The target is a response regulatory domain-containing protein from Chloroflexota: MAIPTDTRVLIIDDNSGDASVLQKLLGRMDLAYDVLYDTRTLFDDLARVPKPNVVFLDLEIPGTNGYEVLTIIRSIPDFDGVPVVAYTANSAEMVNCQRAGFHSFMGKPIRSSDFASNLERILNNDPVWEVR

The starting design is a 92-residue helical minibinder: MSELRRRFLEIAERKARRELERVLSEEELRELERARWLASFIGEAMEMLVEKKGWSEEEVREHLRGVLERSFNIAAVEFAKEVLRELGEERR

Structure prediction before any mutation:
């Protein structure tokens, strides 16, 4: 299945290197994206960015708990139905992410060979739960 | 600031000040700071829903209660649940 060309992705990750990997993958697919490198002004930032079709959320942002960020995103009705994907090096969190209601889980480092198919699944509401 | 957000944050600050009356470990201090951070953002969500979406206070409280109930059970979420519960009790 093709990914719609008007797909927008939001990346929330304080690590510019990890965010850069995702940005390069999305760029090769000609998909629009926005990046939030911290969460100190998260509510204002979410109100400012164009509404995404998917959110990639790093669980290991300093000073912030990723489960708190998920709670904030869910508190905004405009984000209802938008899949939030946990994106982390910490595979031990997978079960907790599932219980917390993350749509999907992708471990760092991202395998470029799998990313497009995984993104297509997520956008079609077919959860991805992958470690490593 | 909307009246709902103001009342929510006042309860949150009162509860946080009560916790600070105890001797807290470094980890407990970090957890309290995260709880206050989350409460601040919940307050912003309350203001947006009331001021921009025109929701009633009851609709906002029920929405946020549902969000918090579905949330992963961490100290910050439990703190926000308690603040929200107390806010609802003030209405009775």
């Amino acid at each position: 299945m093709a990914i719609p060309t008007d797909t927008r992705v939001l990346i929330i990750d304080d690590n510019s290197g990890d965010a850069s990997v995702l940005q390069k993958l999305l760029g090769r697919m000609d998909l629009a994206y926005d990046v939030l490198y911290d969460t100190r002004t998260l509510f204002d930032d979410l109100a400012r960015v164009p509404k995404p079709n998917v959110v990639f959320l790093d669980l290991e942002i300093p000073g912030t708990n990723g489960y708190e960020v998920l709670t904030i995103i869910r508190s905004i009705p405009d984000f209802d139905g938008v899949p939030v994907v946990a994106y982390t090096a910490n595979s031990a969190e997978m079960v907790n992410c599932q219980r917390a209601g993350f749509h999907s889980f992708m471990g760092k480092p991202i395998r470029s060979s799998d990313f497009a198919s995984n993104l297509e699944r997520i956008l079609n509401n077919d959860p991805v739960w992958e470690v490593r | 600031m909307s009246e709902l957000r103001r009342r929510f944050l006042e309860i949150a600050e009162r509860k946080a000040r009560r916790e600070l009356e105890r001797v807290l470990s470094e980890e407990e201090l970090r957890e309290l700071e995260r709880a206050r951070w989350l409460a601040s953002f919940i307050g912003e969500a309350m203001e947006m829903l009331v001021e921009k979406k025109g929701w009633s206070e009851e609709e906002v409280r029920e929405h946020l209660r549902g969000v918090l109930e579905r949330s992963f059970n961490i100290a910050a979420v439990e703190f926000a649940k308690e603040v929200l519960r107390e806010l609802g009790e003030e209405r009775r």

The site on the target is mostly helical, with hydrophobic Leu42, Phe43 and Ile72, acidic Asp44, Glu68 and Asp78, a stretch from Thr71 to Pro77, and a patch formed by Tyr67, Asn96 and Ala100. The binder meets it mainly with its second and third helices and the adjoining loops.

Nothing here is measured; every structure and outcome is a prediction. Each mutant is made from the current lead, the best design so far, and compared with it. Residues belong to the binder unless assigned to the target.

His63 touches target Ser75 and hydrogen-bonds to its backbone, while Ile74 rests on target Glu68. Could you tell me whether His63→Tyr/Ile74→Lys gains or loses predicted affinity? It loses a great deal, and no reliable bound arrangement emerges. The larger ring may fit poorly, or lysine may miss isoleucine's packing, but the two effects cannot be separated.

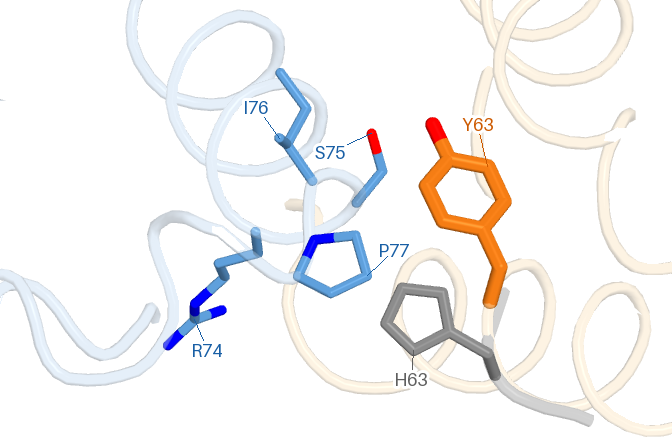
His63→Tyr overlaid on the earlier pose, with the old side chain gray, the new one orange, and target Arg74, Ser75, Ile76 and Pro77 blue. In every panel, a dashed line is a polar contact in that particular model; only those that persist from model to model count as bonds in the text.

Ile42, in helix 2, has no steady contact with the target. Were the binder to carry Ile42→Val, how would it fare? Far worse, the prediction says, with no dependable docking. Interface contacts do not explain this; perhaps the lost methyl group supports the binder's own core.

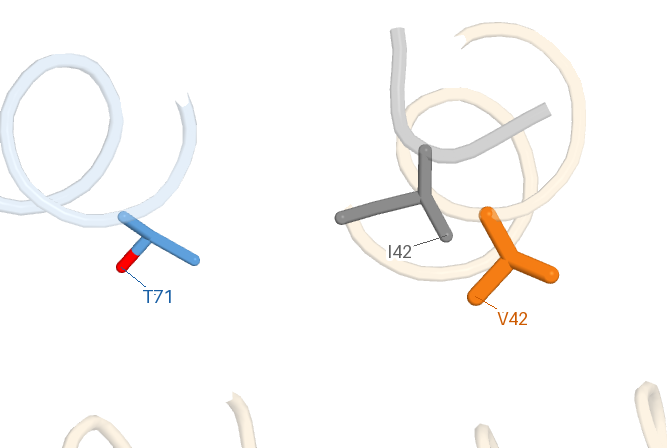
Ile42→Val, with target Thr71.

Met48, in helix 2, lies against target Phe43 and Ile76. Does Met48→Gly give better predicted affinity than the current lead has? No, far poorer, and the binder's placement becomes uncertain. Glycine probably both uncovers these hydrophobic residues and loosens the helix.

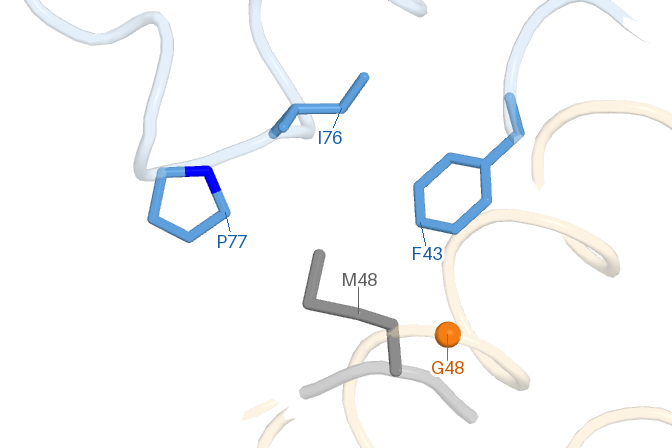
Met48→Gly, with target Phe43, Ile76 and Pro77.

Phe72 reaches from a loop to target Tyr67, Asn96 and Ala100. Phe72→Leu: good idea or bad idea? Neither, really, as modelled binding holds steady, and Phe72 stays. Leucine meets the same residues, suggesting that this patch accepts a sizeable hydrophobic group with or without a ring.

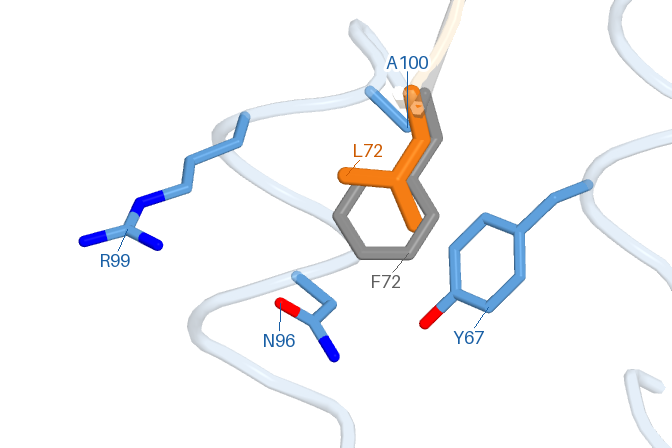
Phe72→Leu, with target Tyr67, Asn96, Arg99 and Ala100.

Phe41, in helix 2, sits against target Leu42, Phe43 and Ile72. Would you expect Phe41→Gln to gain or lose affinity? It makes a large predicted gain and becomes the current lead. Gln41 hydrogen-bonds to the backbone of target Leu42 and Phe43 while still touching target Ile72. Trp37 leaves target Ile72 for target Leu42 and bonds to the backbone of target Arg40, and His63 loses its packing against target Ser75. The amide probably satisfies backbone polar groups that a phenyl ring can only cover.

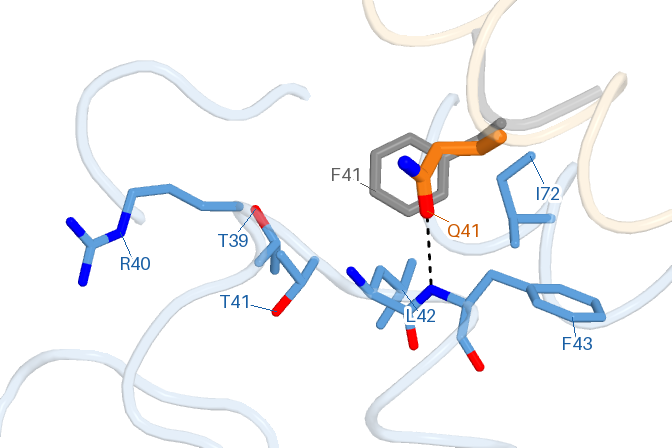
Phe41→Gln, with target Arg40, Leu42, Phe43 and Ile72.

Glu44, in helix 2, touches target Phe43 and lies near target Asp44. How would a binder carrying Glu44→Leu fare? Better, by prediction, and the replacement is carried forward. Leu44 keeps the contact with target Phe43. It likely helps by removing repulsion between the acids and giving the ring a nonpolar neighbor.

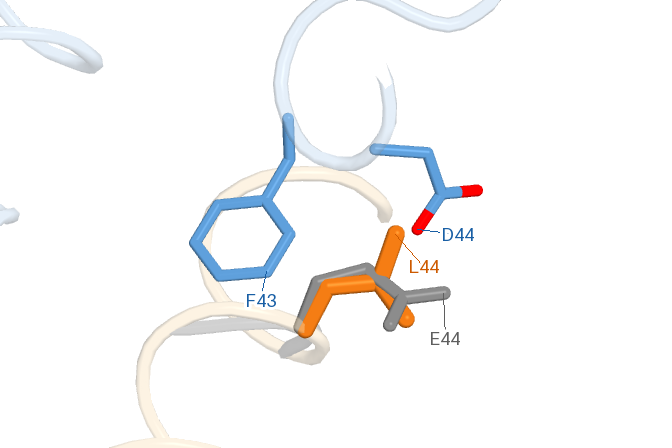
Glu44→Leu, with target Phe43 and Asp44.

Leu24 lies in a loop and makes no lasting target contact. Does Leu24→Glu improve computed affinity? No, it is about equal, so Leu24 remains. Glutamate does not engage the target either, which presumably explains the indifference.

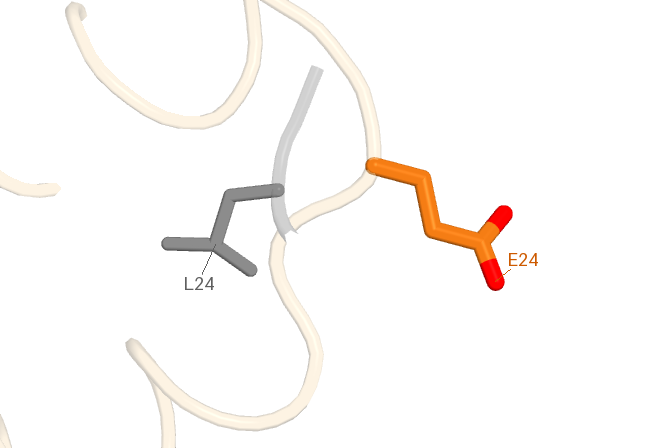
Leu24→Glu, with no target residue near enough to draw.

Ser71, in the loop after helix 3, touches and hydrogen-bonds to target Thr71. Is Ser71→His a good or a bad idea? A bad one; predicted binding drops. Histidine keeps the bond and reaches target Leu70, while His63 gains packing against target Ser75 and Ile74 against target Tyr67. However, Phe72 loses target Tyr67, Asn96 and Ala100, so the added bulk seems to push the neighboring ring off its patch.

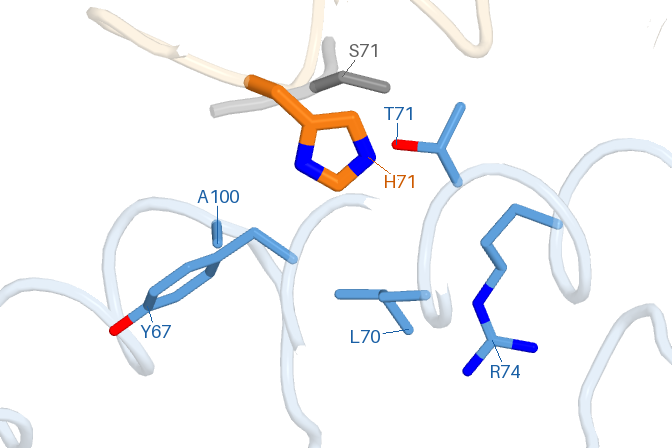
Ser71→His, with target Tyr67, Leu70, Thr71 and Ala100.

Leu44 rests on target Phe43. Can you say whether Leu44→Tyr gains or loses modelled affinity? It loses, and leucine stays. Tyrosine still touches target Phe43, so the contacts offer no explanation; its larger, more polar side chain may simply fit less well.

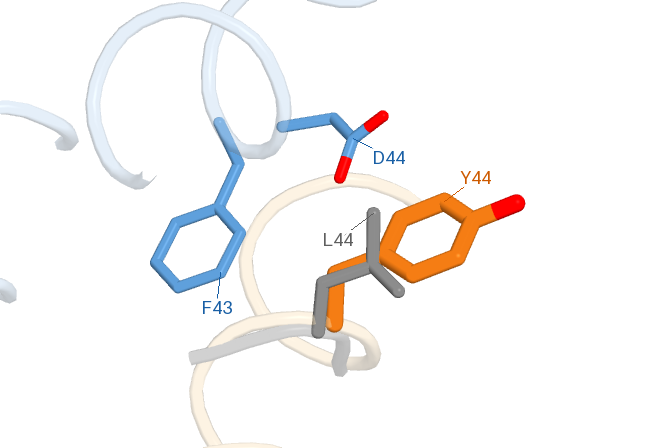
Leu44→Tyr, with target Phe43 and Asp44.

Met48 still covers target Phe43 and Ile76. Were the binder to carry Met48→Tyr, how would it compare? It is predicted to be on par with the current lead, which keeps methionine. Tyrosine holds on to target Phe43 and trades target Ile76 for a hydrogen bond to target Asp78. The gain and the loss may cancel.

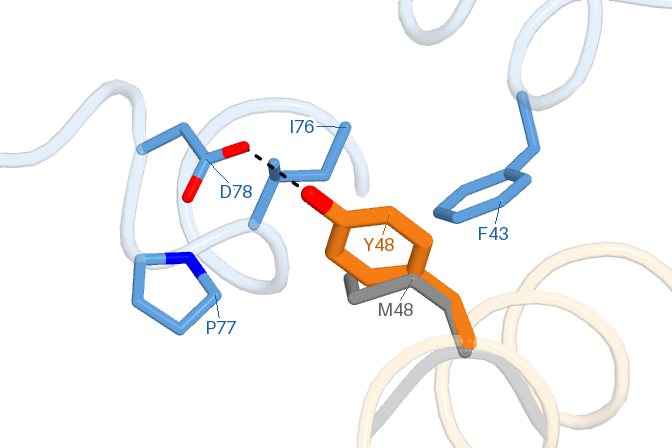
Met48→Tyr, with target Phe43, Ile76, Pro77 and Asp78.

Arg70, in helix 3, hydrogen-bonds through its backbone to target Arg74. Does Arg70→Glu bring better predicted affinity? No, poorer. The backbone bond survives, leaving the decline unexplained by contacts. One possibility is that extra negative charge suits this generally acidic site badly, despite the nearby target arginine.

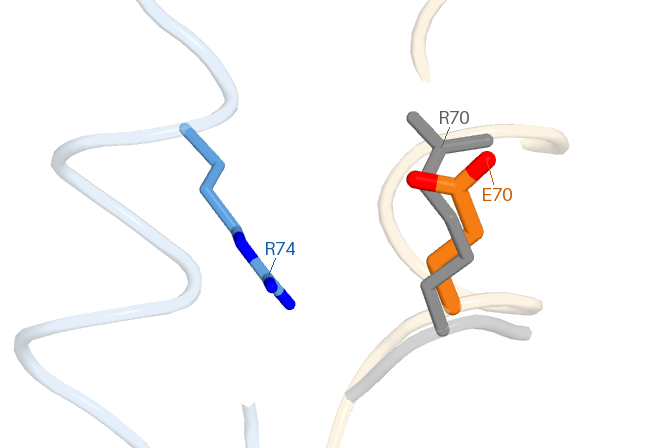
Arg70→Glu, with target Arg74.

Lys53, in helix 2, forms a salt bridge with target Asp78. Lys53→Arg: good move or bad? Neither; computed binding is about the same, and lysine is retained. Arginine makes the same bridge, so either positive side chain appears to serve.

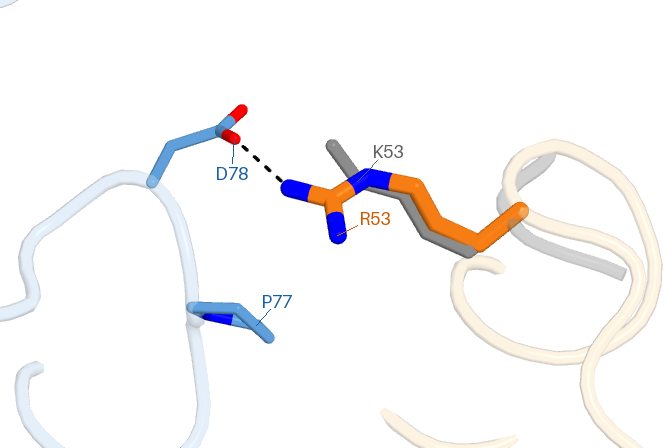
Lys53→Arg, with target Pro77 and Asp78.

Phe72 occupies the patch of target Tyr67, Asn96 and Ala100. Could you tell me whether Phe72→Asn raises or lowers predicted affinity? It lowers it sharply, leaving no trustworthy model of the complex. Since leucine is tolerated here, the likely trouble is that asparagine is too polar to replace the hydrophobic packing.

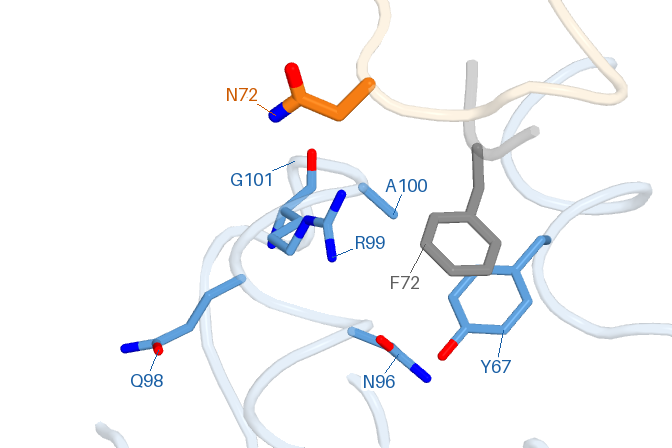
Phe72→Asn overlaid on the earlier pose, with target Tyr67, Asn96 and Ala100.

Leu64, in helix 3, touches target Ser75. How would the binder fare with Leu64→Asp? It is predicted to do far worse, and its position on the target is unresolved. Aspartate favors helices poorly, and its charge may be costly in a partly buried position.

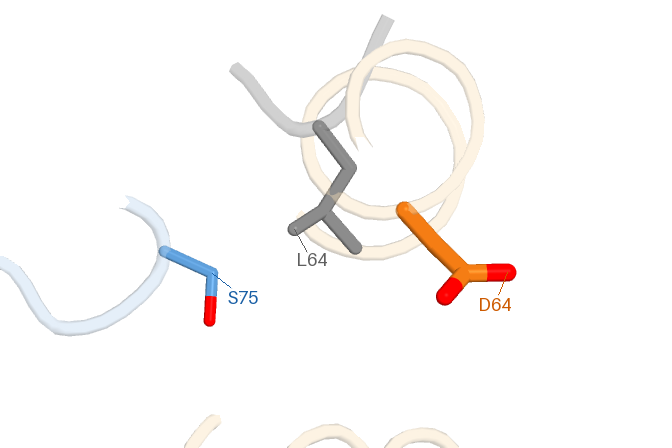
Leu64→Asp, with target Ser75.

Arg34, in helix 2, lies against target Glu68 and forms a salt bridge with it. Does Arg34→Leu improve on the current lead's modelled affinity? No, it falls short. Leucine touches target Thr64 instead, and Ala76 also loses contact with target Glu68. A purely hydrophobic side chain is probably a poor neighbor for this acid.

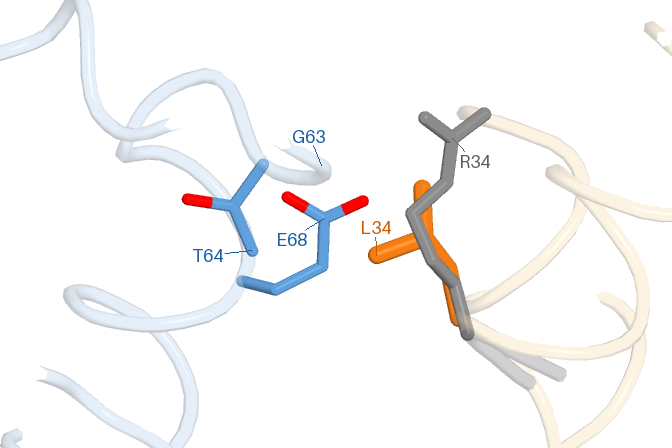
Arg34→Leu, with target Gly63, Thr64 and Glu68.

In helix 2, Leu49 meets target Pro77 and Lys53 pairs with target Asp78. Leu49→Ile/Lys53→Asn: good idea or bad idea? Bad; predicted binding falls steeply, with no convincing complex. Neutral asparagine cannot form the salt bridge, and isoleucine's branching may spoil the fit against the proline, but neither replacement can be singled out.

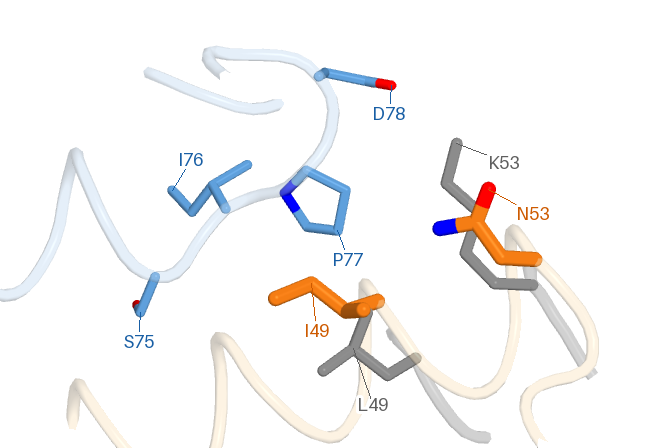
Leu49→Ile/Lys53→Asn, with target Ser75, Ile76, Pro77 and Asp78.

Leu38, in helix 2, contacts target Ile72, and His63 bonds to the backbone of target Ser75. Would you say Leu38→His/His63→Val gains or loses computed affinity? It loses heavily, and no bound geometry can be trusted. Histidine brings polarity to a hydrophobic contact, and valine's side chain cannot hydrogen-bond; either or both could be responsible.

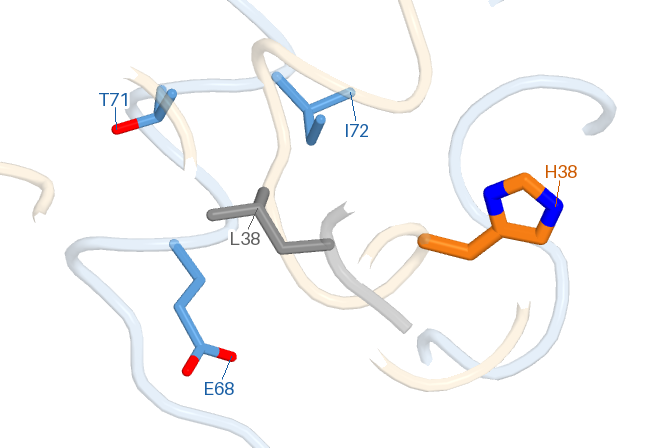
Leu38→His overlaid on the earlier pose, with target Glu68, Thr71 and Ile72.

Ala45, in helix 2, touches target Phe43, and loop residue Ile74 touches target Glu68. Were the binder to carry Ala45→Val/Ile74→Thr, how would it fare? Better in the prediction, so this mutant becomes the current lead. Val45 spans target Phe43 and Ser75, while Thr74 keeps the contact with target Glu68 and adds a hydrogen bond to it. Trp37 picks up target Glu68 and Val69, although Arg34 loses its packing against target Glu68 and Leu64 leaves target Ser75. Fuller packing, the new bond or both may account for the gain.

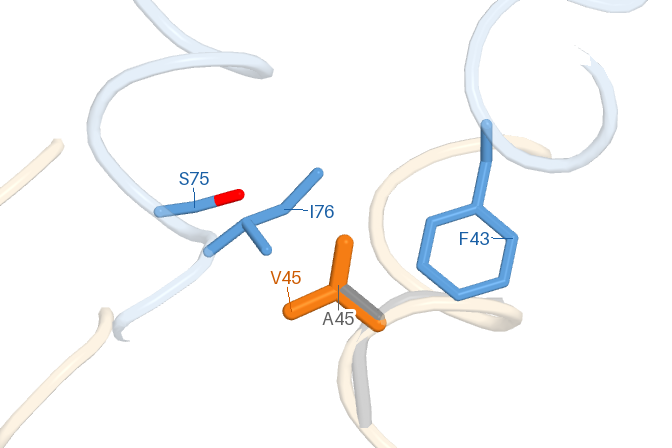
Ala45→Val, with target Phe43, Ser75 and Ile76.

Arg34 retains its salt bridge to target Glu68. Does Arg34→Gln give better predicted affinity? No, about equal, and arginine stays. Glutamine only grazes target Asn65 and Glu68. Polarity may therefore matter more here than the bridge itself, though the leucine comparison comes from an earlier lead.

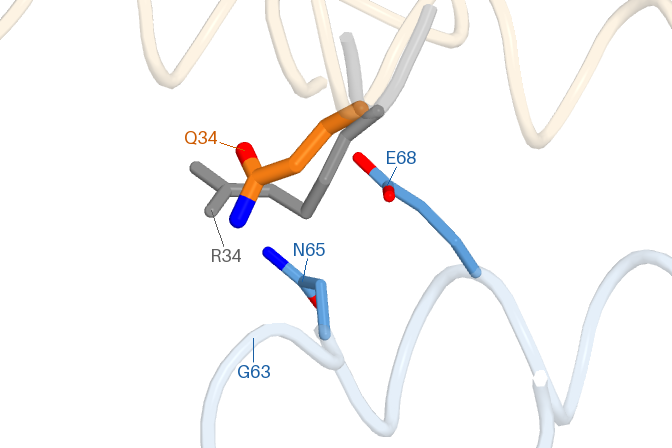
Arg34→Gln, with target Gly63, Asn65 and Glu68.

The best design overall carries Phe41→Gln/Glu44→Leu/Ala45→Val/Ile74→Thr. Its interface is modelled with confidence, and it is predicted to bind far better than the starting design.

Its sequence is: MSELRRRFLEIAERKARRELERVLSEEELRELERARWLASQIGLVMEMLVEKKGWSEEEVREHLRGVLERSFNTAAVEFAKEVLRELGEERR

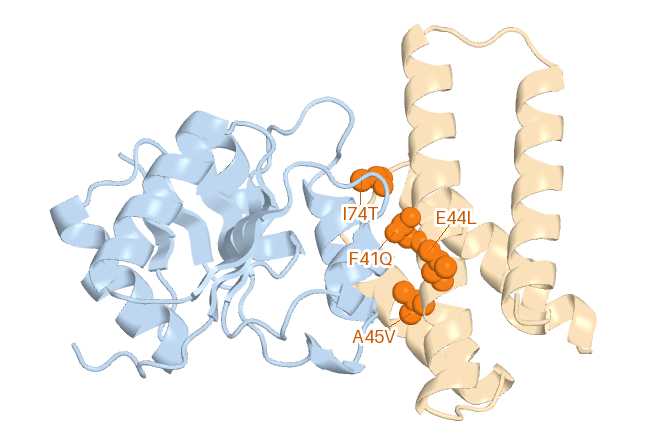
The whole final complex, with the target pale blue, the binder pale orange and the side chains that differ from the start as orange spheres.

Against this target, the predictions favor a largely hydrophobic helix 2 that also supplies hydrogen bonds to the target's backbone. Gln41 bonds there at target Leu42 and Phe43, and Trp37 at target Thr39 and Arg40. Leu44, Val45 and Met48 surround target Phe43, with leucine preferred to glutamate or tyrosine at binder position 44, and a large side chain, methionine or tyrosine, preferred at 48. Leu38 covers target Ile72, Leu49 and Trp55 cover target Pro77, and lysine or arginine at 53 pairs with target Asp78.

Further along the binder, the favored design keeps His63 and Val67 against target Ser75, a small hydrogen-bonding serine at 71 for target Thr71, and phenylalanine or leucine at 72 for the patch around target Tyr67. Polar side chains at binder positions 34 and 74 appear to suit target Glu68, though the benefit of Thr74 is seen only together with Val45.

The predictions argue against glycine at binder position 48, acids at 64 and 70, histidine's bulk at 71, asparagine at 72 and leucine at 34. They also discourage trimming Ile42, even though it makes no steady contact with the target.